Reading a minibinder's interface with a CheX-like protein

A glutamate projects from a helix of the target, a chemotaxis phosphatase CheX-like domain-containing protein from Phycisphaerales, with hydrophobic side chains and a strand nearby. A 63-residue minibinder was varied against this site. All structures were computed, and every change in binding reflects a model's prediction rather than a measurement.

Target sequence: MQLEHTQSMNDVFCRVMESLAFYFVDPIDPHTIDIQRDMAVPYRKVSMRFEGPHVGNVILYLPQSAFSTIWANMLGVDEADPQSQEQQNDAICEILNVICGQLLTEIWGTDPVFDLCIPDMQDIDSANLSDVLTHPSTCSFNSDDGLILLEMIVDQTS

Starting binder: PIIYINYKDEDDEDDEDDEEIEELVRELRARGVDIEVRKQRAPGGVKRLKRFLILILERFLRQ

Structure prediction before any mutation:
């Protein structure tokens, strides 16, 4: 789970967001991030569990405003309907499914079979993310809505 | 290709849904979006996948 996965994570995230959501992001060095300066907006954590020959989570830390921006982009409108939160959440879940599927395939190939769980979503305080920023498998991106973090955790087997 | 792992929908094993998914994927590929759908054992919804693919395709059709 070393440096080689970080490049795949950067490439997959950028490609998937652009292709499916017309949402453009730029990878940045997470060591340059100051949480209080750079992540002072409301955030949500979206975590997808994968289970199979390897077990772990793919976790997206996303500004709340990005949910509506991404949905509006997918619809081709200027602003999301204020009452569309359920659709916004569903779209992010399906996008994370694609990101997770692509990462699993790039890392372990097409032969392993994985079960993907429905993502868990929760509001979070970005002040609690300092450990995430130091994790070796965390990627960070600039977006119009703020910084986005993508973390991959592979559980150790004894 | 962009890999989507379809959640198995325990309520819905409909051949009509499978044909609709295949048609949507074909239309997306014609427009340069190469999505591969892998059926897995995870709980999920064919309805959610179909809705997602329709959304993506409609965006391309509307511009």
């Amino acid at each position: 789970m070393q440096l080689e996965h970080t490049q795949s994570m950067n490439d997959v995230f950028c490609r998937v967001m652009e292709s499916l959501a017309f949402y453009f992001v730029d990878p940045i060095d997470p060591h340059t991030i100051d949480i209080q300066r750079d992540m002072a907006v409301p955030y949500r954590k979206v975590s997808m569990r994968f289970e199979g020959p390897h077990v772990g989570n793919v976790i997206l830390y996303l500004p709340q405003s990005a949910f509506s921006t991404i949905w509006a982009n997918m619809l081709g409108v200027d602003e999301a309907d204020p009452q569309s939160q359920e659709q916004q959440n569903d779209a992010i879940c399906e996008i994370l499914n694609v990101i997770c599927g692509q990462l699993l395939t790039e890392i372990w190939g097409t032969d392993p079979v994985f079960d993907l769980c429905i993502p868990d979503m929760q509001d979070i305080d970005s002040a609690n993310l300092s450990d995430v920023l130091t994790h070796p498998s965390t990627c960070s991106f600039n977006s119009d809505d703020g910084l986005i973090l993508l973390e991959m955790i592979v559980d150790q087997t004894s | 290709p962009i890999i989507y792992i379809n959640y198995k929908d325990e309520d819905d094993e409909d051949d009509e849904d499978d044909e609709e998914i295949e048609e949507l994927v074909r239309e997306l590929r014609a427009r340069g979006v190469d999505i591969e759908v892998r059926k897995q054992r995870a709980p999920g919804g064919v309805k959610r996948l179909k809705r997602f693919l329709i959304l993506i395709l409609e965006r391309f059709l509307r511009q």

The glutamate was Glu94, which met the binder's Tyr4, Arg48 and Phe52. The binder's first strand lay along target residues Asn97 to Gln102, while its second helix reached Leu20, Phe22, Trp71 and Met74. Each round was compared with the incumbent, the best design up to that point.

Round 1 combined Q40N and A42K, and the pair came out ahead in the prediction. In this binder loop, Gln40 had grazed the target's Val113 and Phe114, and the shorter Asn40 also brushed Asp115. Ala42 had lightly touched Asp115, whereas Lys42 found no lasting partner. Neither mutation could be credited separately, and both were carried forward.

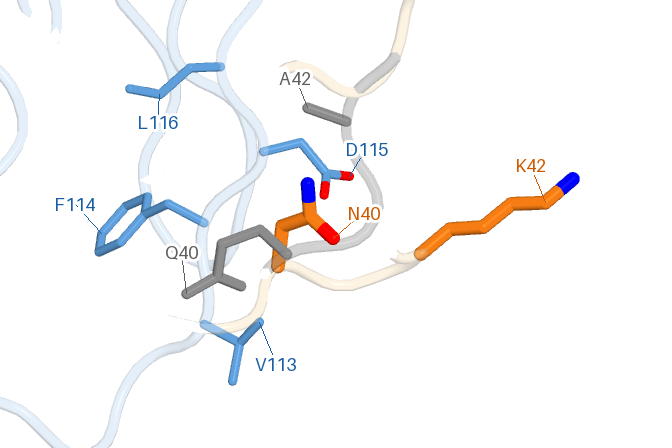
Q40N and A42K near target Val113, Phe114, Asp115 and Leu116, with old side chains gray, new ones orange and target residues blue. These views use one predicted model apiece and draw its polar contacts as dashes; the discussion ignores those that don't recur across predictions.

With K39T in round 2, predicted binding was stronger. Neither lysine nor threonine at this loop position held a steady contact with the target. The binder's Phe52 newly reached target Val98, but the contacts offered no direct explanation. Thr39 joined the incumbent.

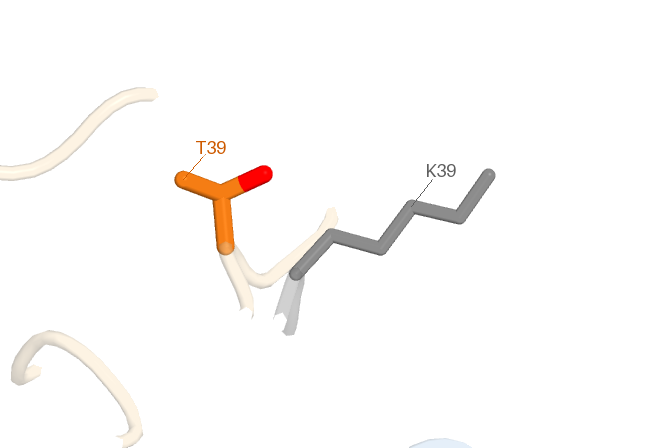
K39T, with no target residue close enough to draw.

Round 3 paired N6D with R59Q and fell far behind in the prediction. The model could not place the binder reliably. Loop residue Asn6 had only skimmed target Leu116, but Arg59, on the second helix, had lain against Phe22, Met74, Leu75 and Gly76 and hydrogen-bonded to the Asn73 backbone. Losing arginine's reach was a plausible cause, though the new charge at position 6 could also have mattered.

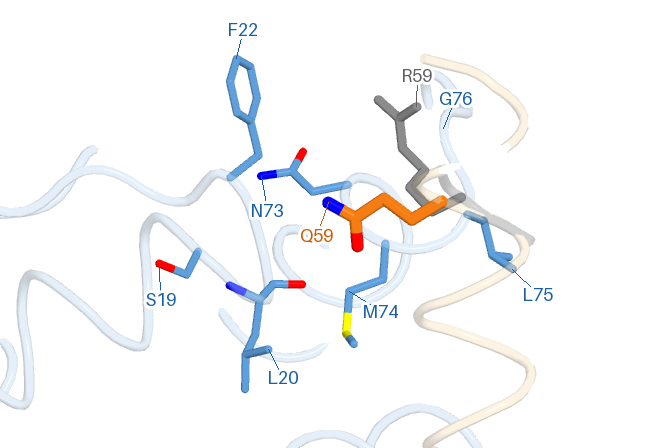
R59Q beside target Ser19, Leu20, Phe22 and Asn73 to Gly76.

Y7W, in round 4, was expected to hurt greatly. In its loop, Tyr7 nestled among the target's Met48, Glu94, Asn97 and Leu116 to Pro119, hydrogen-bonding to Glu94 and the Cys93 backbone. Tryptophan kept those neighbors but lost the Cys93 bond, and the binder's Lys8 and Asp9 came away from Cys117. The larger ring probably crowded the loop off the target's strand.

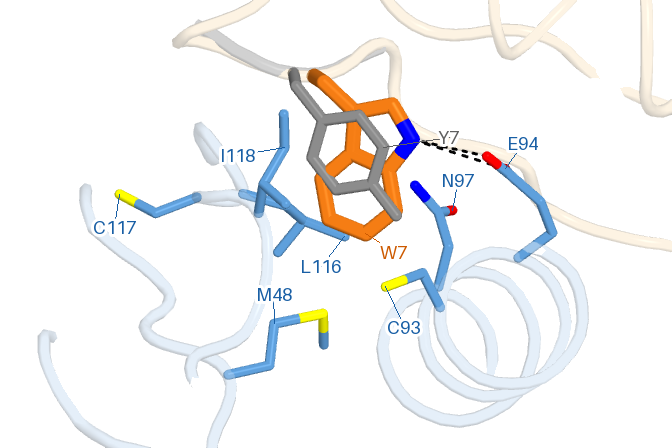
Y7W among target Met48, Cys93, Glu94, Asn97 and Leu116 to Ile118.

Round 5 tried Y4L, and predicted binding was much weaker. From the first strand, Tyr4 had rested against target Glu94 and Asn97 and hydrogen-bonded to the glutamate. Leucine touched Asn97 and Val98 but let go of Glu94, suggesting that hydrophobic bulk could not replace a ring with a hydroxyl.

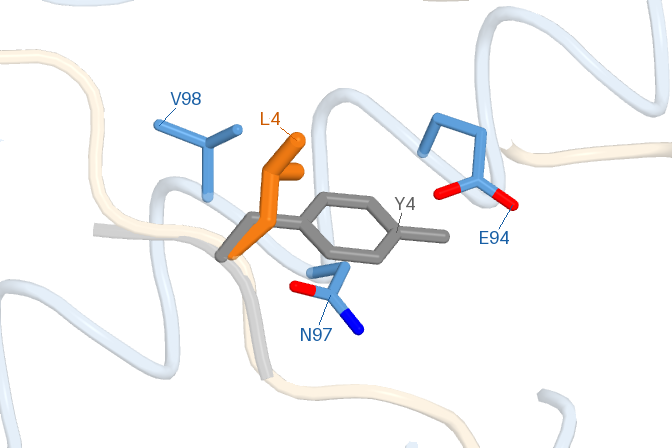
Y4L beside target Glu94, Asn97 and Val98.

I3N left round 6 far behind in the prediction. Ile3, on the same strand, had covered the target's Gly101, Gln102 and Thr105. Asparagine hydrogen-bonded to Gln102 but stayed packed only against Gly101. Glycine leaves an open patch on a helix, and a nonpolar side chain likely filled it better.

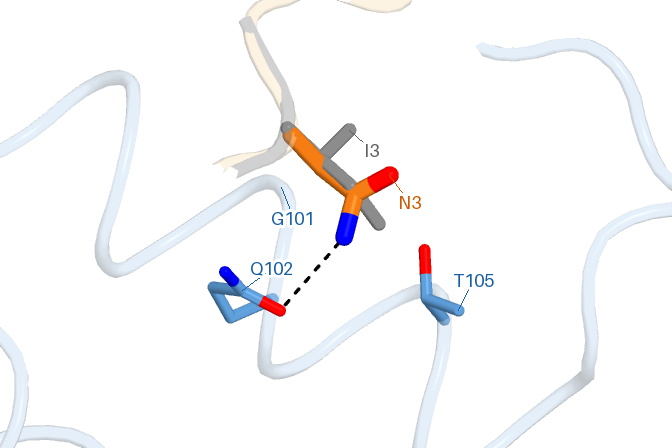
I3N over target Gly101, Gln102 and Thr105.

In round 7, N40V was expected to hurt substantially. By then the binder's Asn40 lay against target Asp115 and hydrogen-bonded to it. Valine, whose side chain cannot donate such a bond, touched Val113 instead, and the binder's Asp9 lost its bond to the Ile118 backbone. The loop seemed to need a polar partner for the aspartate.

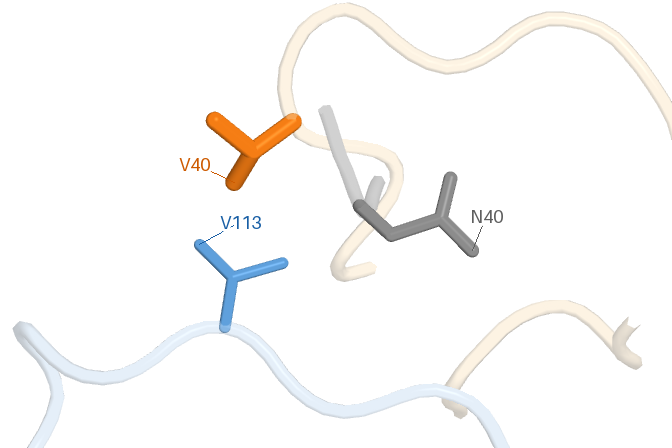
N40V near target Val113, with the old binder laid onto the new pose.

Round 8 brought I3T and D9N together, with much weaker predicted binding. Thr3 hydrogen-bonded to target Gln102 but gave up Thr105. Loop residue Asp9 had touched Cys117 and Ile118 and bonded to the latter's backbone, while Asn9 kept no stable contact. This round could not separate the two effects.

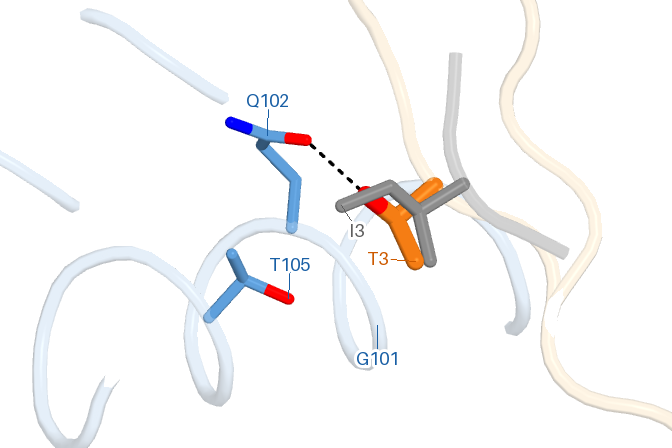
I3T, from the paired variant, beside target Gly101, Gln102 and Thr105.

Round 9 tested I3T alone, and it too came out far behind in the prediction. Threonine again bonded to target Gln102 and lost Thr105, so this mutation sufficed for a large loss. As with asparagine, added hydrogen bonding apparently could not repay the loss of isoleucine's nonpolar surface.

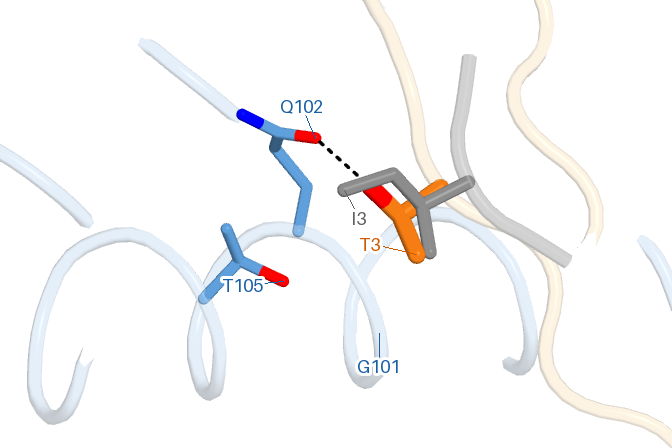
I3T alone beside target Gly101, Gln102 and Thr105.

P1S, in round 10, left predicted binding essentially unchanged. The backbone of the binder's terminal proline had hydrogen-bonded to target Gln102, which serine merely brushed. That bond seemed dispensable, and the incumbent kept its proline.

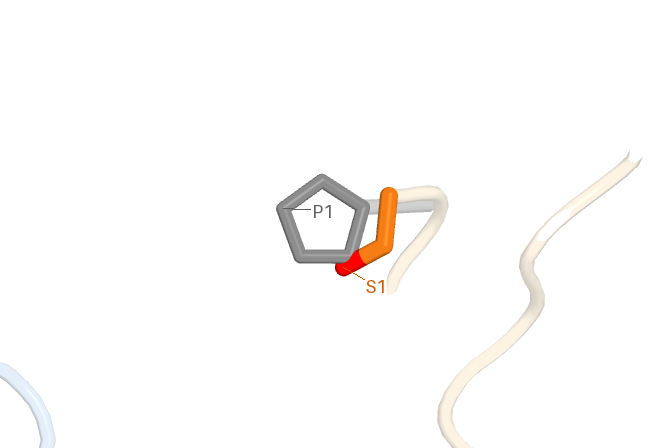
P1S, with no target residue near enough to appear.

For P1Q with F52T in round 11, predicted binding was far weaker. No dependable placement emerged. Pro1 had supplied its Gln102 bond, and Phe52, on the second helix, had pressed against target Leu20, Glu94 and Val98. Since serine was tolerated at position 1, the lost aromatic ring was the likelier cause, although F52T was not isolated.

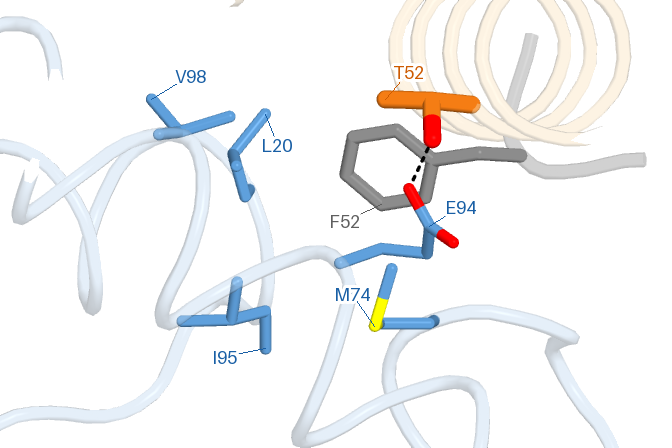
F52T among target Leu20, Met74, Glu94, Ile95 and Val98.

Round 12 introduced L55R, which was expected to hurt considerably. Leu55, on the second helix, had sat against the target's Trp71 and Met74. Arginine left both, touching Leu75 and forming a salt bridge with Glu94, while the binder's Tyr4 and Tyr7 lost their hydrogen bonds to that glutamate. The new bridge appeared to come at the expense of existing contacts.

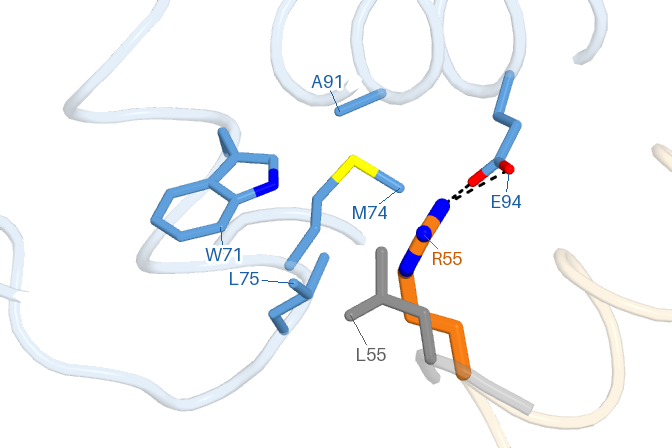
L55R near target Trp71, Met74, Leu75, Ala91 and Glu94.

R41I put round 13 far behind in the prediction. In the incumbent, loop residue Arg41 only grazed target Asp115. Isoleucine settled against Gly101 and Leu116, and the binder shifted, with its Ile2 leaving Val98 and its Ile3 leaving Gly101. The new hydrophobic side chain may have competed for the first strand's place.

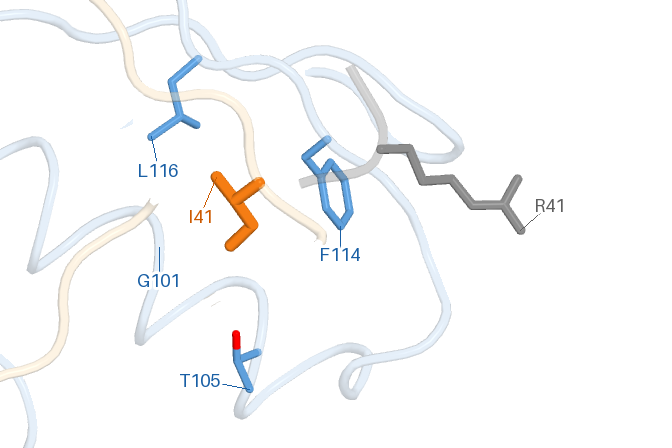
R41I near target Gly101, Thr105, Phe114 and Leu116, with the old binder laid onto the new pose.

Predicted binding with L55Q, in round 14, was much weaker. Like arginine, glutamine abandoned target Trp71 and Met74 for Leu75, and the binder's Tyr7 again lost its Glu94 bond. Because a neutral replacement also fared poorly, lost hydrophobic packing explained both rounds better than charge did.

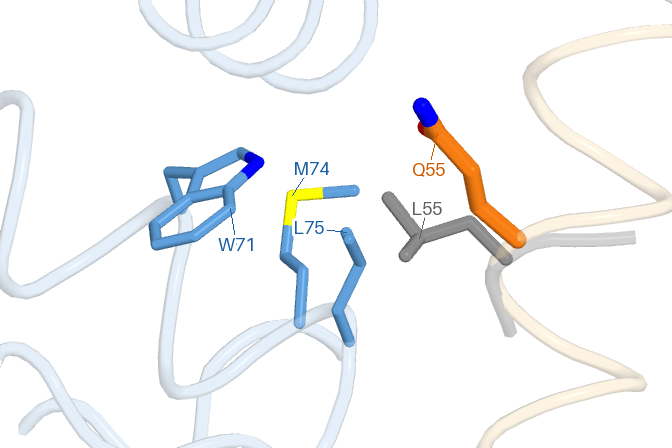
L55Q beside target Trp71, Met74 and Leu75.

In round 15, F60L was expected to help. Phe60, on the second helix, had touched target Phe22 in the starting design but no longer held a steady contact, and neither did leucine. The contacts left the gain unexplained. Leu60 entered the incumbent.

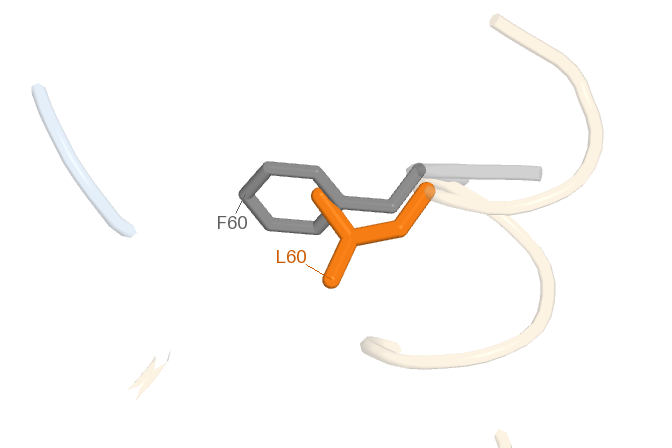
F60L, with no target residue within drawing range.

Round 16 combined I2Y and D9N and came out far behind in the prediction. Tyr2, on the first strand, kept isoleucine's contacts with target Leu20 and Val98, reached Val16, and hydrogen-bonded to Ser19 and the Arg15 backbone. However, Asn9 again lost hold of Cys117 and Ile118, and the binder's Ile3 and Arg38 left Thr105. Neither mutation was tested alone, so the cause remained open.

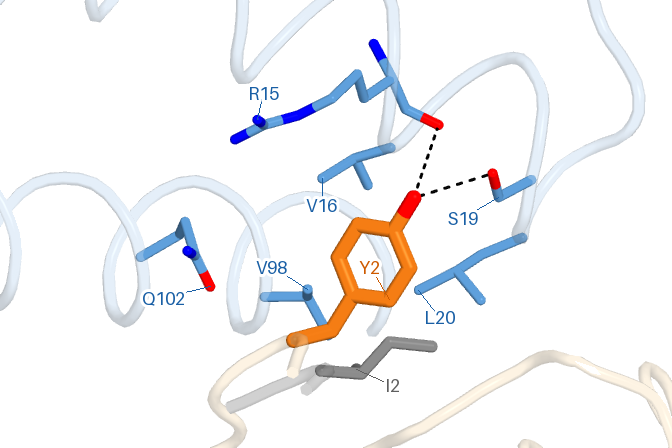
I2Y among target Arg15, Val16, Ser19, Leu20, Val98 and Gln102.

The best design overall came from round 15 and carried K39T, Q40N, A42K and F60L. Its predicted binding was much stronger than the starting binder's, and its interface was modelled with confidence.

Final binder: PIIYINYKDEDDEDDEDDEEIEELVRELRARGVDIEVRTNRKPGGVKRLKRFLILILERLLRQ

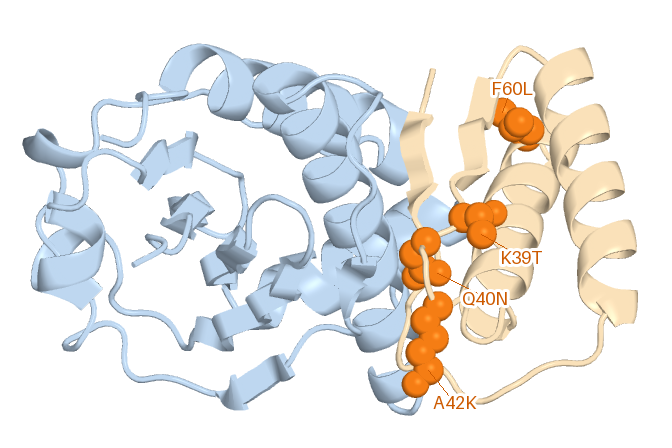
The final complex, with the target pale blue, the binder pale orange and side chains that differ from the start as orange spheres.

The predictions favored tyrosines at binder positions 4 and 7, both bonding to target Glu94, with position 7 also fitting against the target's strand. They favored nonpolar side chains at position 3, over Gly101 to Thr105, and at position 55, against Trp71 and Met74, along with a polar Asn40 beside Asp115. The binder's Asp9, Phe52 and Arg59 looked worth keeping, though that evidence came only from paired mutations, and Arg48 supplied untested salt bridges to Asp90 and Glu94. The changes to avoid were polar residues at 3 or 55, leucine at 4, a larger ring at 7, and branched hydrophobic residues at 40 or 41.